The difficulty with this site is that grease and charge are interleaved. Along a largely helical face, hydrophobic side chains that would reward a snug, oily partner sit beside acids and bases that penalize any buried charge left without a mate. A binder has to cover the first without stranding the second. The target is UPF0235 protein Tagg_1097 from Desulfurococcaceae, and the binder is a nanobody, a single antibody domain that reaches its target mostly through three loops, CDR1 to CDR3. Every structure and every change in binding described here was computed by a model; none was measured.

Target sequence: MNPVLQKIVEILRKNIEESSKGVILQVRVKPGSEPEGFTIESDELVFRTSEPAERGRANASLIKYLSRELKIPVSKIDIVYGQREKLKKVLIMDEPADKIIEKLARVLNLF

Starting nanobody: QVQLQESGGGLVQAGGSLRLSCAASGNTNSLYIMGWYRQAPGKEREFVAAIFGDGYTYYADSVKGRFTISRDNAKNTVYLQMNSLKPEDTAVYYCASLTSGYWGQGTQVTVSS

The predicted pose of the binder on its target:
């Protein structure tokens, strides 16, 4: 557990940027995939959803998943880059980076 | 900047107990995952225990059931209660903020036979 937890935190730090409005999380989305949730693949944070990419459905799934798992209102979560791309940047408003790192580490839980 | 200072180390007989403290000062608002590591002479630093801001804990297999990590957020302090100590627990114990990457300077724990 200990080498894995430290490694996960290091990878998360590489995928999180601080901004004046909160944190920006880089996520690679794999639509039409299972199981739903986050994994670490090649030092990237990867989100799988059974929802298709079309008409923003995978995007909505990502936002809903983050809101539910991080316990952050949907109104504070927005995709600010890559709406039509697999690699996305997600703004999580008014949250410190280290809190988001902690919450994502719990979600990933290699657990 | 955050400063972490460990205390509570010392010499103890095998089977005994010791409680380590890690006091955090400075810009402590961003301290979330905190942990203890240890390093014995000639060995690599190894993970001992971690505690999340919400109270969730992890332990290395070698200390499960004997060590308890806890925190008092009002005092910005993390604790390591070490029971049933063994000579192989002898090491310098370091407090760390895993999410922020800060480290303390260490406190020596020596467990005699």
């Amino acid at each position: 557990m200990n080498p894995v937890l430290q490694k996960i935190v290091e990878i998360l730090r590489k995928n999180i940027e601080e901004s004046s409005k909160g944190v920006i999380l880089q996520v690679r989305v794999k639509p039409g995939s299972e199981p739903e949730g986050f994994t670490i693949e090649s030092d990237e944070l990867v989100f799988r959803t059974s929802e298709p990419a079309e008409r923003g459905r995978a995007n909505a799934s990502l936002i809903k998943y983050l809101s539910r798992e991080l316990k952050i209102p949907v109104s504070k979560i927005d995709i600010v880059y890559g709406q039509r791309e697999k690699l996305k940047k997600v703004l999580i408003m008014d949250e410190p980076a280290d809190k988001i790192i902690e919450k994502l580490a719990r979600v990933l839980n290699l657990f | 900047q955050v400063q972490l200072q460990e205390s509570g180390g010392g010499l103890v007989q095998a089977g005994g107990s010791l409680r380590l403290s890690c006091a955090a000062s400075g810009n402590t608002n961003s301290l979330y995952i905190m942990g203890w590591y240890r390093q014995a002479p000639g060995k690599e630093r190894e993970f001992v225990a971690a505690i999340f801001g919400d109270g969730y804990t992890y332990y290395a297999d070698s200390v499960k059931g004997r060590f308890t990590i806890s925190r008092d957020n009002a005092k910005n302090t993390v604790y390591l209660q070490m029971n049933s100590l063994k000579p192989e627990d002898t090491a310098v114990y370091y407090c760390a903020s895993l999410t922020s990457g800060y480290w303390g300077q260490g406190t020596q724990v020596t467990v005699s036979s």

Numbering runs sequentially along each chain. In the starting model, the binder's Y32 and I33 in CDR1 lay against the target's E102, with Y32 also covering D98 and K99. In CDR2, F52 rested on the target's L5, E102 and R106, G53 gave a backbone hydrogen bond to E102, D54 formed a salt bridge with R106, Y56 covered R106, and Y58 met F111. In CDR3, L98 sat on L5, L98 and T99 both made backbone hydrogen bonds to R13, and S100 hydrogen-bonded to D98. From the framework, Y37 hydrogen-bonded to Q6 and F47 touched N2. This was the first template.

The first round paired F52H in CDR2 with S100R in CDR3. F52 had covered the target's L5, E102 and R106, while S100 had held D98 by a hydrogen bond. The predicted effect was strongly negative, and the template stayed as it was. The model could not place either new side chain reliably, so there were no contacts to explain the result, and the pair does not say which swap did the harm.

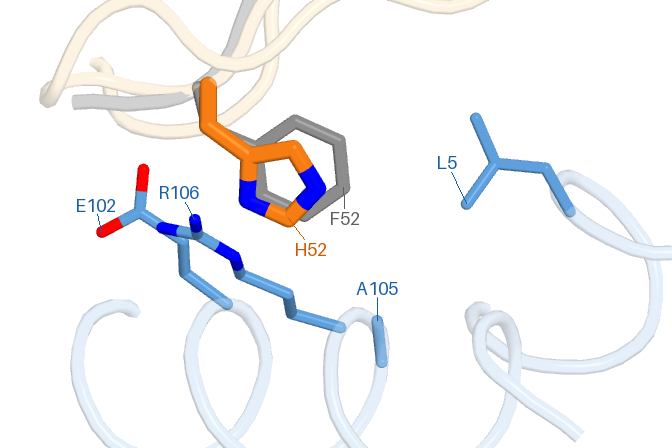
F52H, with the old F52 in gray, the new H52 in orange and the target's L5, E102, A105 and R106 in blue. The close-ups each come from a single predicted structure, whose polar contacts are dashed; some don't hold up in repeat predictions, and the text doesn't count them.

Next came S30R plus F52R. S30, in CDR1, had only grazed the target's D98; F52 was the same ring on L5, E102 and R106. The double variant was expected to be a much weaker binder and was dropped. Again no trustworthy placement emerged. One plausible factor is that R52 would bring a positive charge towards the target's own R106, though S30R may have contributed.

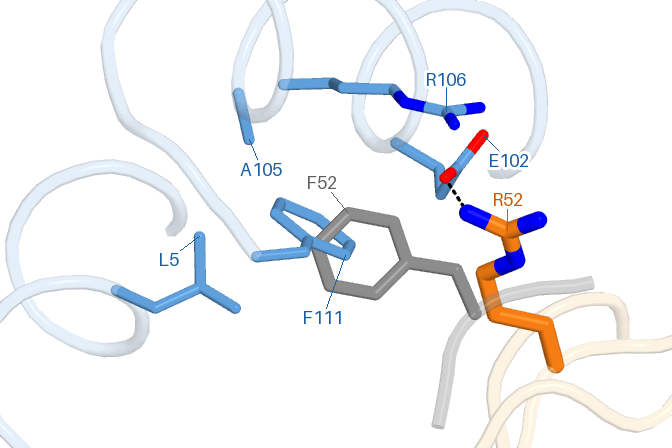
F52R beside the target's L5, E102, A105, R106 and F111.

The third round combined F52I with G53S, neighbors in CDR2. F52 made the contacts already described, and G53 offered its backbone hydrogen bond to the target's E102. This pair was predicted to destabilize the complex, by a clear margin but less drastically than the earlier ones, and the template was kept. S53 retained the backbone bond and added a side-chain hydrogen bond to E102. I52, however, touched only the target's F111, and Y56 came away from R106. The lost coverage of L5 and R106 probably outweighed the extra polar bond.

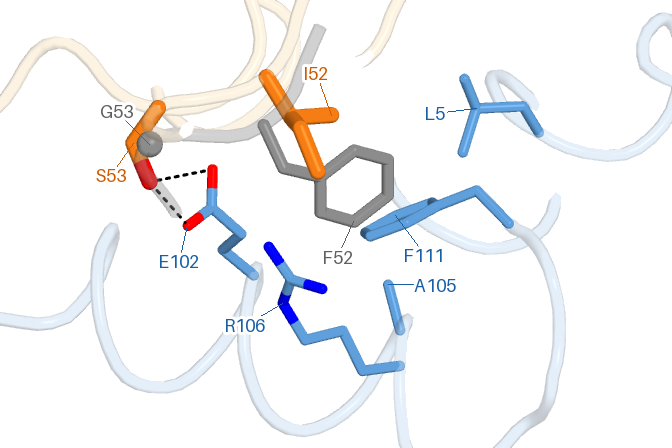
F52I and G53S beside the target's L5, E102, A105, R106 and F111.

F52A then tested position 52 alone, cutting the ring that covered the target's L5, E102 and R106 back to a methyl group. The predicted effect was negative, and large. F52 stayed. The model gave no dependable pose for A52; the likeliest reason is the loss of bulk, at least with the neighbors present in this template.

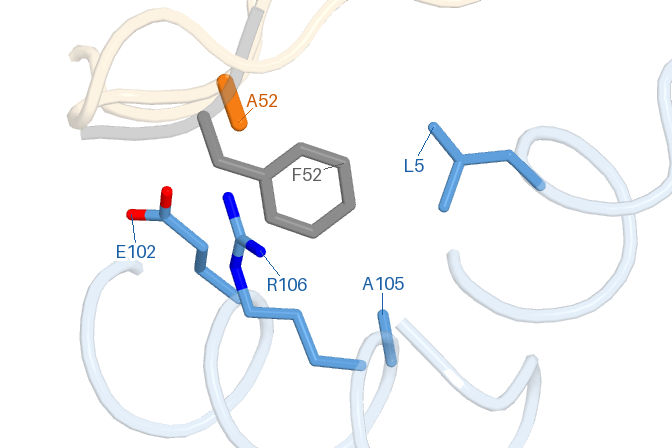
F52A beside the target's L5, E102, A105 and R106.

D54S plus Y56F followed, both in CDR2 and both facing the target's R106: D54 through a salt bridge, Y56 by lying against it. Together they were expected to make a far weaker binder, and neither was carried forward. No reliable contacts were modelled. Serine has no charge to offer R106, which may well matter, but the pair cannot separate that from the loss of the tyrosine's hydroxyl.

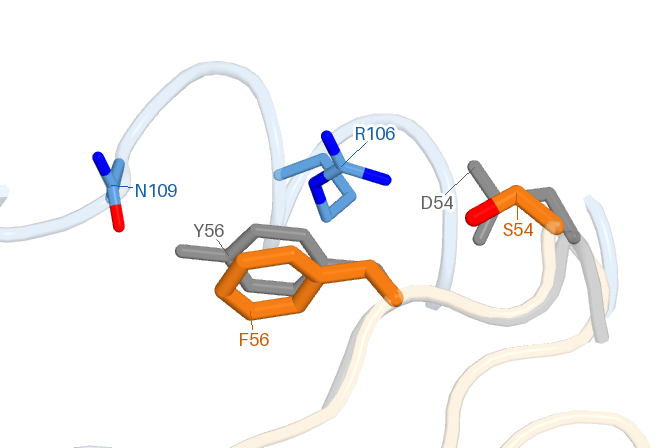
Y56F and D54S, laid onto the earlier design's pose, beside the target's R106 and N109.

The sixth round went back to position 52 with F52M, replacing the ring on the target's L5, E102 and R106 with a flexible, still greasy chain. The complex was predicted to be greatly destabilized, so the template did not change. M52 still met E102 and R106 but no longer L5, and that lost hydrophobic contact may be part of the cost.

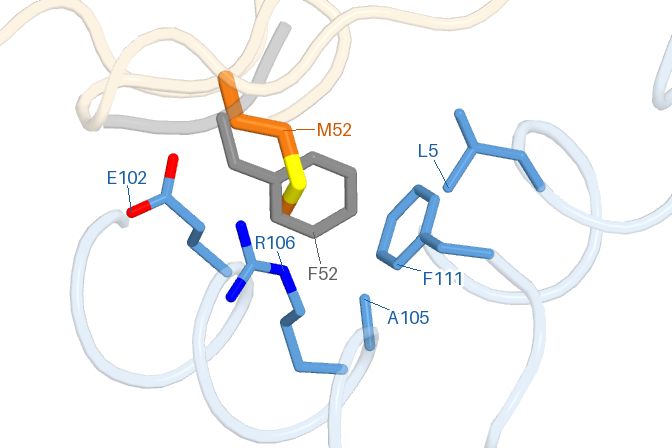
F52M beside the target's L5, E102, A105, R106 and F111.

F52L put a branched hydrophobic side chain in the same place, again giving up the ring over the target's L5, E102 and R106. This too was expected to be a much weaker binder, and F52 remained. L52 kept E102 and R106 and picked up F111, yet missed L5. Grease alone evidently did not satisfy the model here; in this template, the aromatic ring itself may have been worth something.

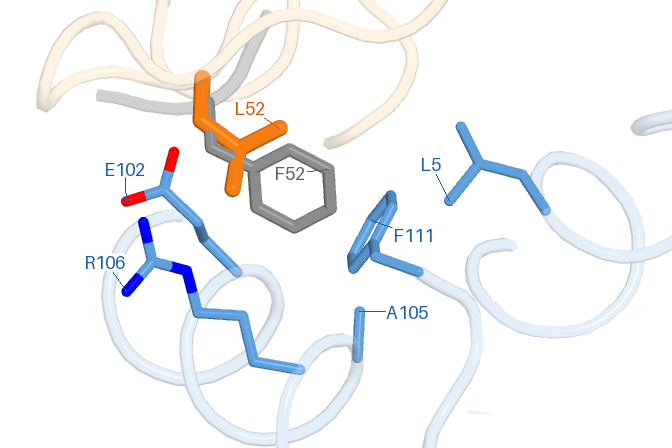
F52L beside the target's L5, E102, A105, R106 and F111.

The next round joined Y58T in CDR2 to L98I in CDR3. Y58 had rested on the target's F111; L98 had sat on L5 and made a backbone hydrogen bond to R13. The predicted effect was positive, and both swaps entered the template. T58 still met F111, I98 reached V9 as well as L5, and I33 now touched L5, although the backbone bond from position 98 to R13 was gone. Better hydrophobic contact around L5 and V9 is a reasonable explanation, but the two swaps were never tried apart.

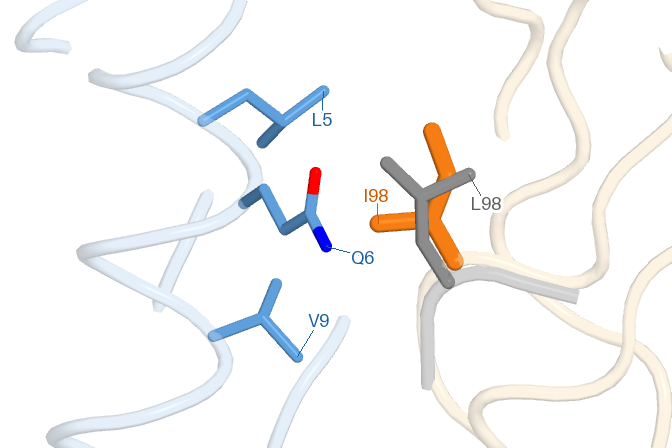
L98I beside the target's L5, Q6 and V9.

On this new template came T58A plus T99P. T58 lay against the target's F111, while T99, in CDR3, touched D98 and made a backbone hydrogen bond to R13. The pair was predicted to destabilize the complex severely, and the template held. No pose could be trusted. Proline stiffens the backbone and may have disturbed the bond to R13, but T58A could share the blame.

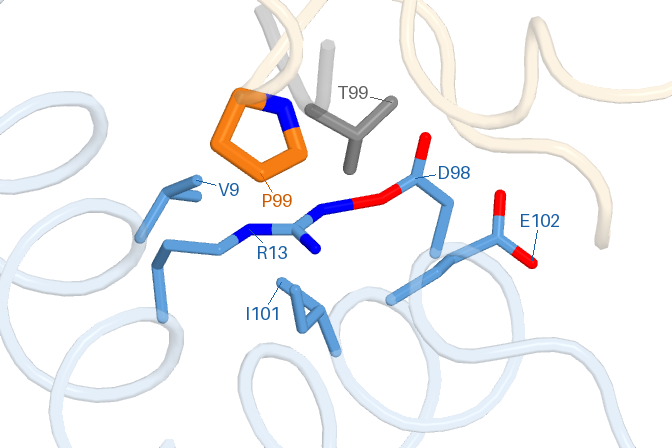
T99P, laid onto the earlier design's pose, beside the target's V9, R13, D98, I101 and E102.

D54E lengthened the acid that paired with the target's R106. The predicted effect was essentially nil, and D54 was retained. E54 kept the salt bridge, which fits the unchanged result: the charge was the same and only the reach differed.

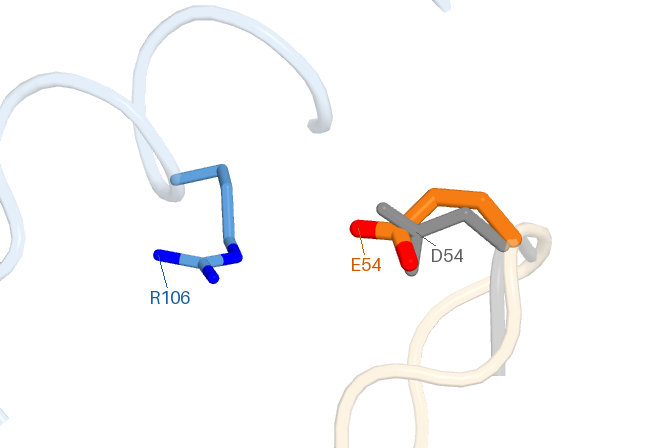
D54E beside the target's R106.

S30W plus A50D came next. S30 skimmed the target's D98, and A50, at the start of CDR2, came just within reach of L5. The double variant was expected to be a much weaker binder and was set aside. W30 found no stable partner, D50 stayed near L5, and contacts by I33, F52 and Y56 with the target's hydrophobic residues were lost. An acid beside greasy L5 is a poor match, which may explain part of the loss, though S30W was changed too.

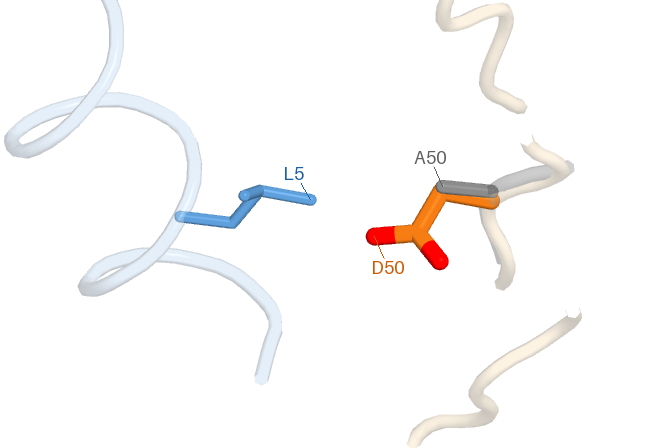
A50D beside the target's L5.

Y32H tested the CDR1 tyrosine that covered the target's D98, K99 and E102. It was predicted to destabilize the complex, clearly though not drastically, so Y32 stayed. H32 touched the same residues and even gained a hydrogen bond to E102, while I98 regained its backbone bond to R13. The likely cost is the smaller, more polar ring.

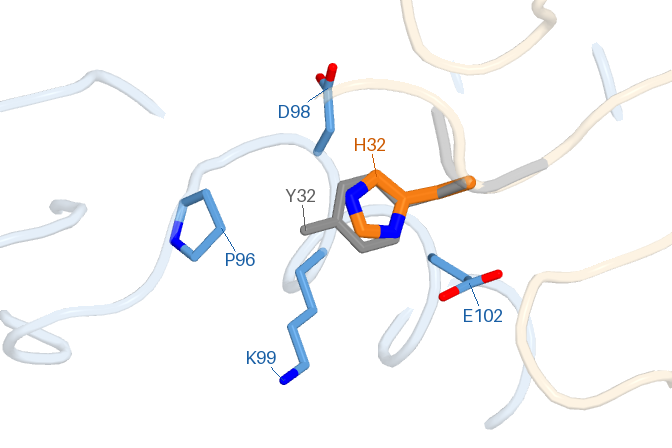
Y32H beside the target's P96, D98, K99 and E102.

With Y56L, the CDR2 tyrosine lying across the target's R106 and F111 became an aliphatic residue. The variant was expected to be a weaker binder, and the template was unchanged. L56 kept R106 but lost F111. Some contacts appeared elsewhere, including Y37 against Q6, while F52 left F111 and I98 left L5. Loss of an aromatic surface suited to both an arginine and a phenylalanine would account for the drop.

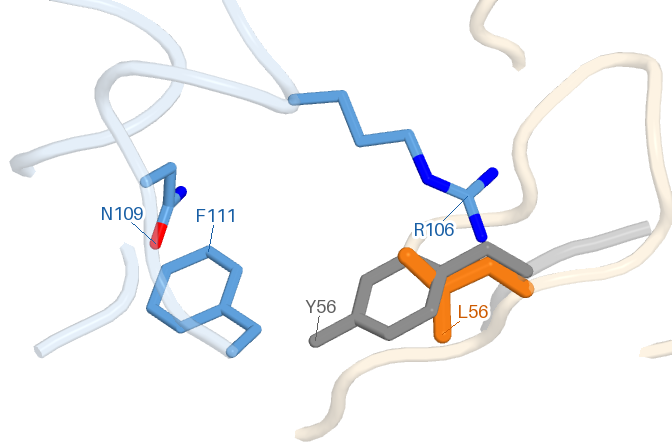
Y56L beside the target's R106, N109 and F111.

Y32N returned to the tyrosine over the target's D98, K99 and E102, this time removing the ring altogether. The predicted effect was heavily negative, and Y32 was kept. N32 hydrogen-bonded to E102 but lost K99, and I33, F52 and Y56 each lost a hydrophobic contact. Alongside Y32H, this suggests that a polar bond to E102 does not replace the tyrosine's broad aromatic face.

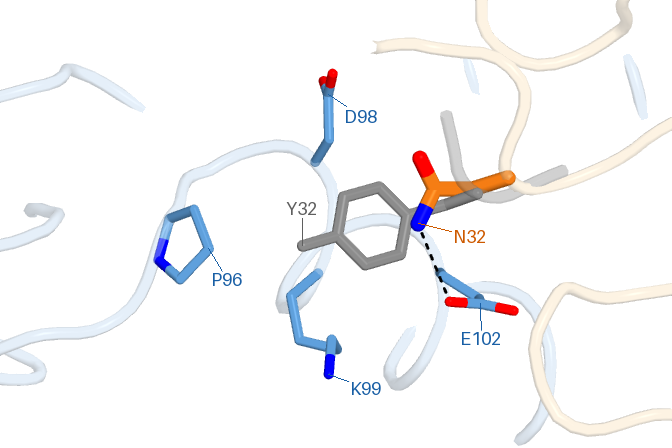
Y32N beside the target's P96, D98, K99 and E102.

S30Q lengthened the CDR1 serine that brushed the target's D98. No real change in binding was predicted, and S30 was retained. Q30 skimmed P96 and D98, and Y56 lost F111. A neutral side chain at the rim with so little contact would be expected to matter little.

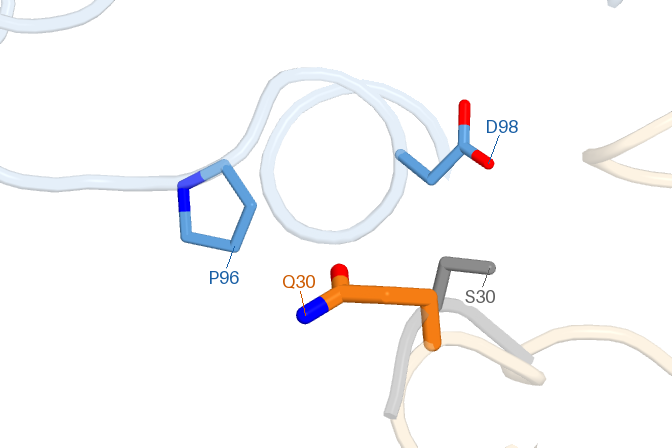
S30Q beside the target's P96 and D98.

G53R placed a long, positive side chain where glycine had offered only its backbone hydrogen bond to the target's E102. This variant was predicted to stabilize the complex, and R53 joined T58 and I98 in the template. The backbone bond survived, D54 now sat close to the like-charged E102, and I98 lost L5. Those contacts do not explain the gain; a favorable charge attraction between R53 and nearby E102 is a possible reason.

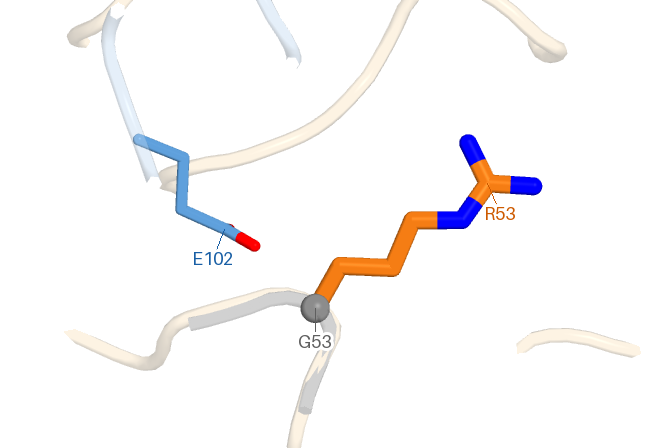
G53R beside the target's E102.

D54W plus T99L changed two loops. D54 paired with the target's R106 while lying near E102; T99 touched D98 and I101 and made its backbone hydrogen bond to R13. The predicted effect was strongly negative, and neither swap was adopted. No dependable pose was produced. Tryptophan cannot supply the lost negative charge, a likely handicap, but T99L was not isolated.

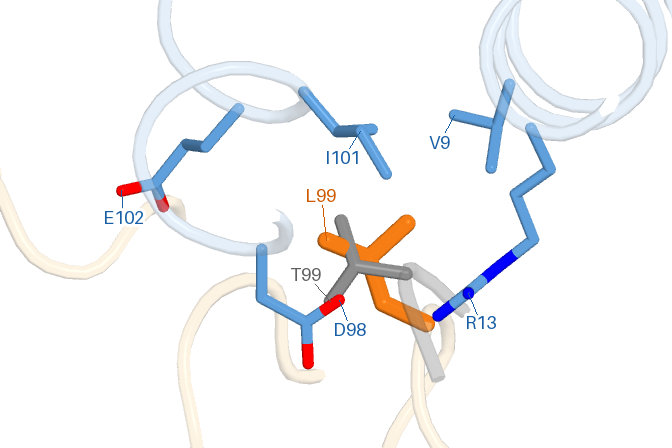
T99L beside the target's V9, R13, D98, I101 and E102.

F52A and D54E then came together on the R53 template. F52 now covered the target's L5, E102, A105, R106 and F111; D54 was salt-bridged to R106 and close to E102. The pair was expected to be a stronger binder, and both swaps were carried forward. A52 kept E102 and F111. E54 exchanged R106 for a salt bridge with K103 and added a backbone hydrogen bond to E102, despite the like charge nearby. I33 moved from L5 to F111, and F47 touched N2. The new charge pair with K103 may have helped make up for the lost ring. F52A had failed alone and D54E had been neutral, but both on earlier templates, so the credit belongs to the combination in its setting.

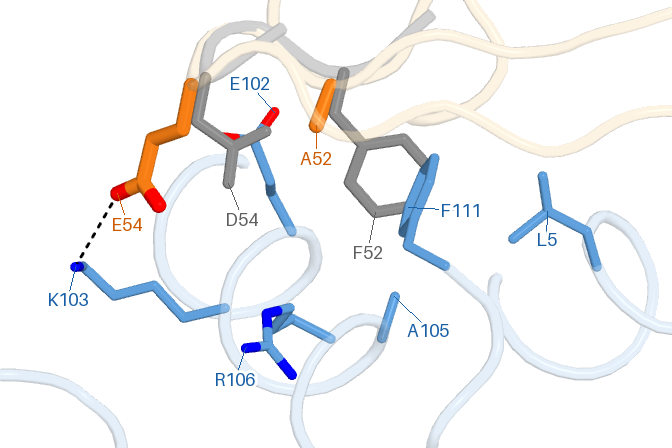
F52A and D54E beside the target's L5, E102, K103, A105, R106 and F111.

Last came A52E plus T58Y. A52 lay against the target's E102 and F111, and T58 against F111. The double variant was predicted to destabilize the complex severely, and the template stood. The model found no reliable placement. E52 would put a negative charge close to the target's E102, a probable source of trouble, though T58Y also changed.

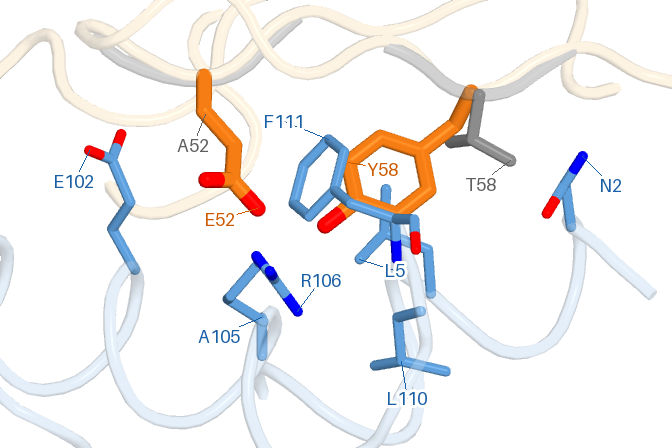
T58Y and A52E, laid onto the earlier design's pose, beside the target's N2, L5, E102, A105, R106, L110 and F111.

The best design was therefore the one carrying F52A, G53R, D54E, Y58T and L98I, expected to be a much stronger binder than the starting nanobody.

Final nanobody: QVQLQESGGGLVQAGGSLRLSCAASGNTNSLYIMGWYRQAPGKEREFVAAIAREGYTTYADSVKGRFTISRDNAKNTVYLQMNSLKPEDTAVYYCASITSGYWGQGTQVTVSS

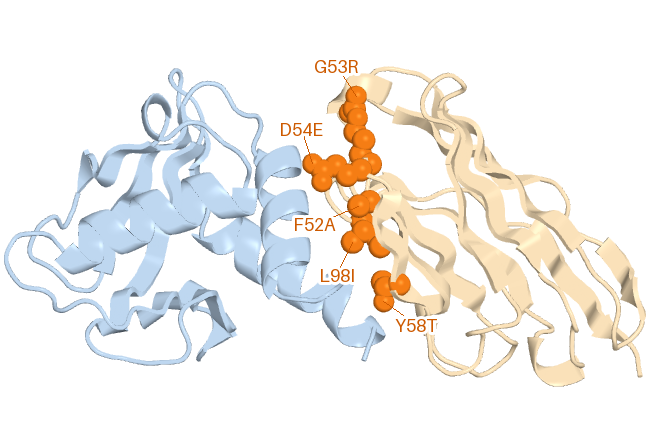
The whole final complex, with the target in pale blue, the binder in pale orange and the side chains that differ from the start as orange spheres.

What this target wants, on these predictions, is a binder that keeps its aromatic anchors and matches charge with care. Position 32 favors tyrosine over the target's D98, K99 and E102; histidine and asparagine both lost ground despite new hydrogen bonds. Position 56 favors tyrosine against R106 and F111 over leucine, while phenylalanine was seen only alongside D54S.

Position 54 favors an acid, able to pair with R106 or K103; serine and tryptophan failed there, but only in pairs. Next to it, arginine at 53 was favored on its own merits, and the backbone bond to E102 persisted with glycine, serine or arginine.

Position 52 depends on its neighbors. Phenylalanine beat alanine, methionine and leucine in the starting setting, yet alanine was accepted with R53 and E54 present. Histidine, arginine and glutamate all failed there in pairs, so polar or charged groups look risky. Threonine at 58 and isoleucine at 98 are supported as a pair, giving modest contact with F111 and a hydrophobic touch on V9.

At 99, threonine's backbone bond to R13 seems worth protecting, since proline and leucine appeared only in failed pairs. Position 30 tolerated glutamine without benefit. I33, Y37 and F47 were never varied, but they contact the target in the final model and are sensible to keep. Above all, the predictions favor avoiding an acid against L5 or E102 unless a basic partner such as K103 is within reach, and avoiding the trade of a broad aromatic contact for a single polar bond.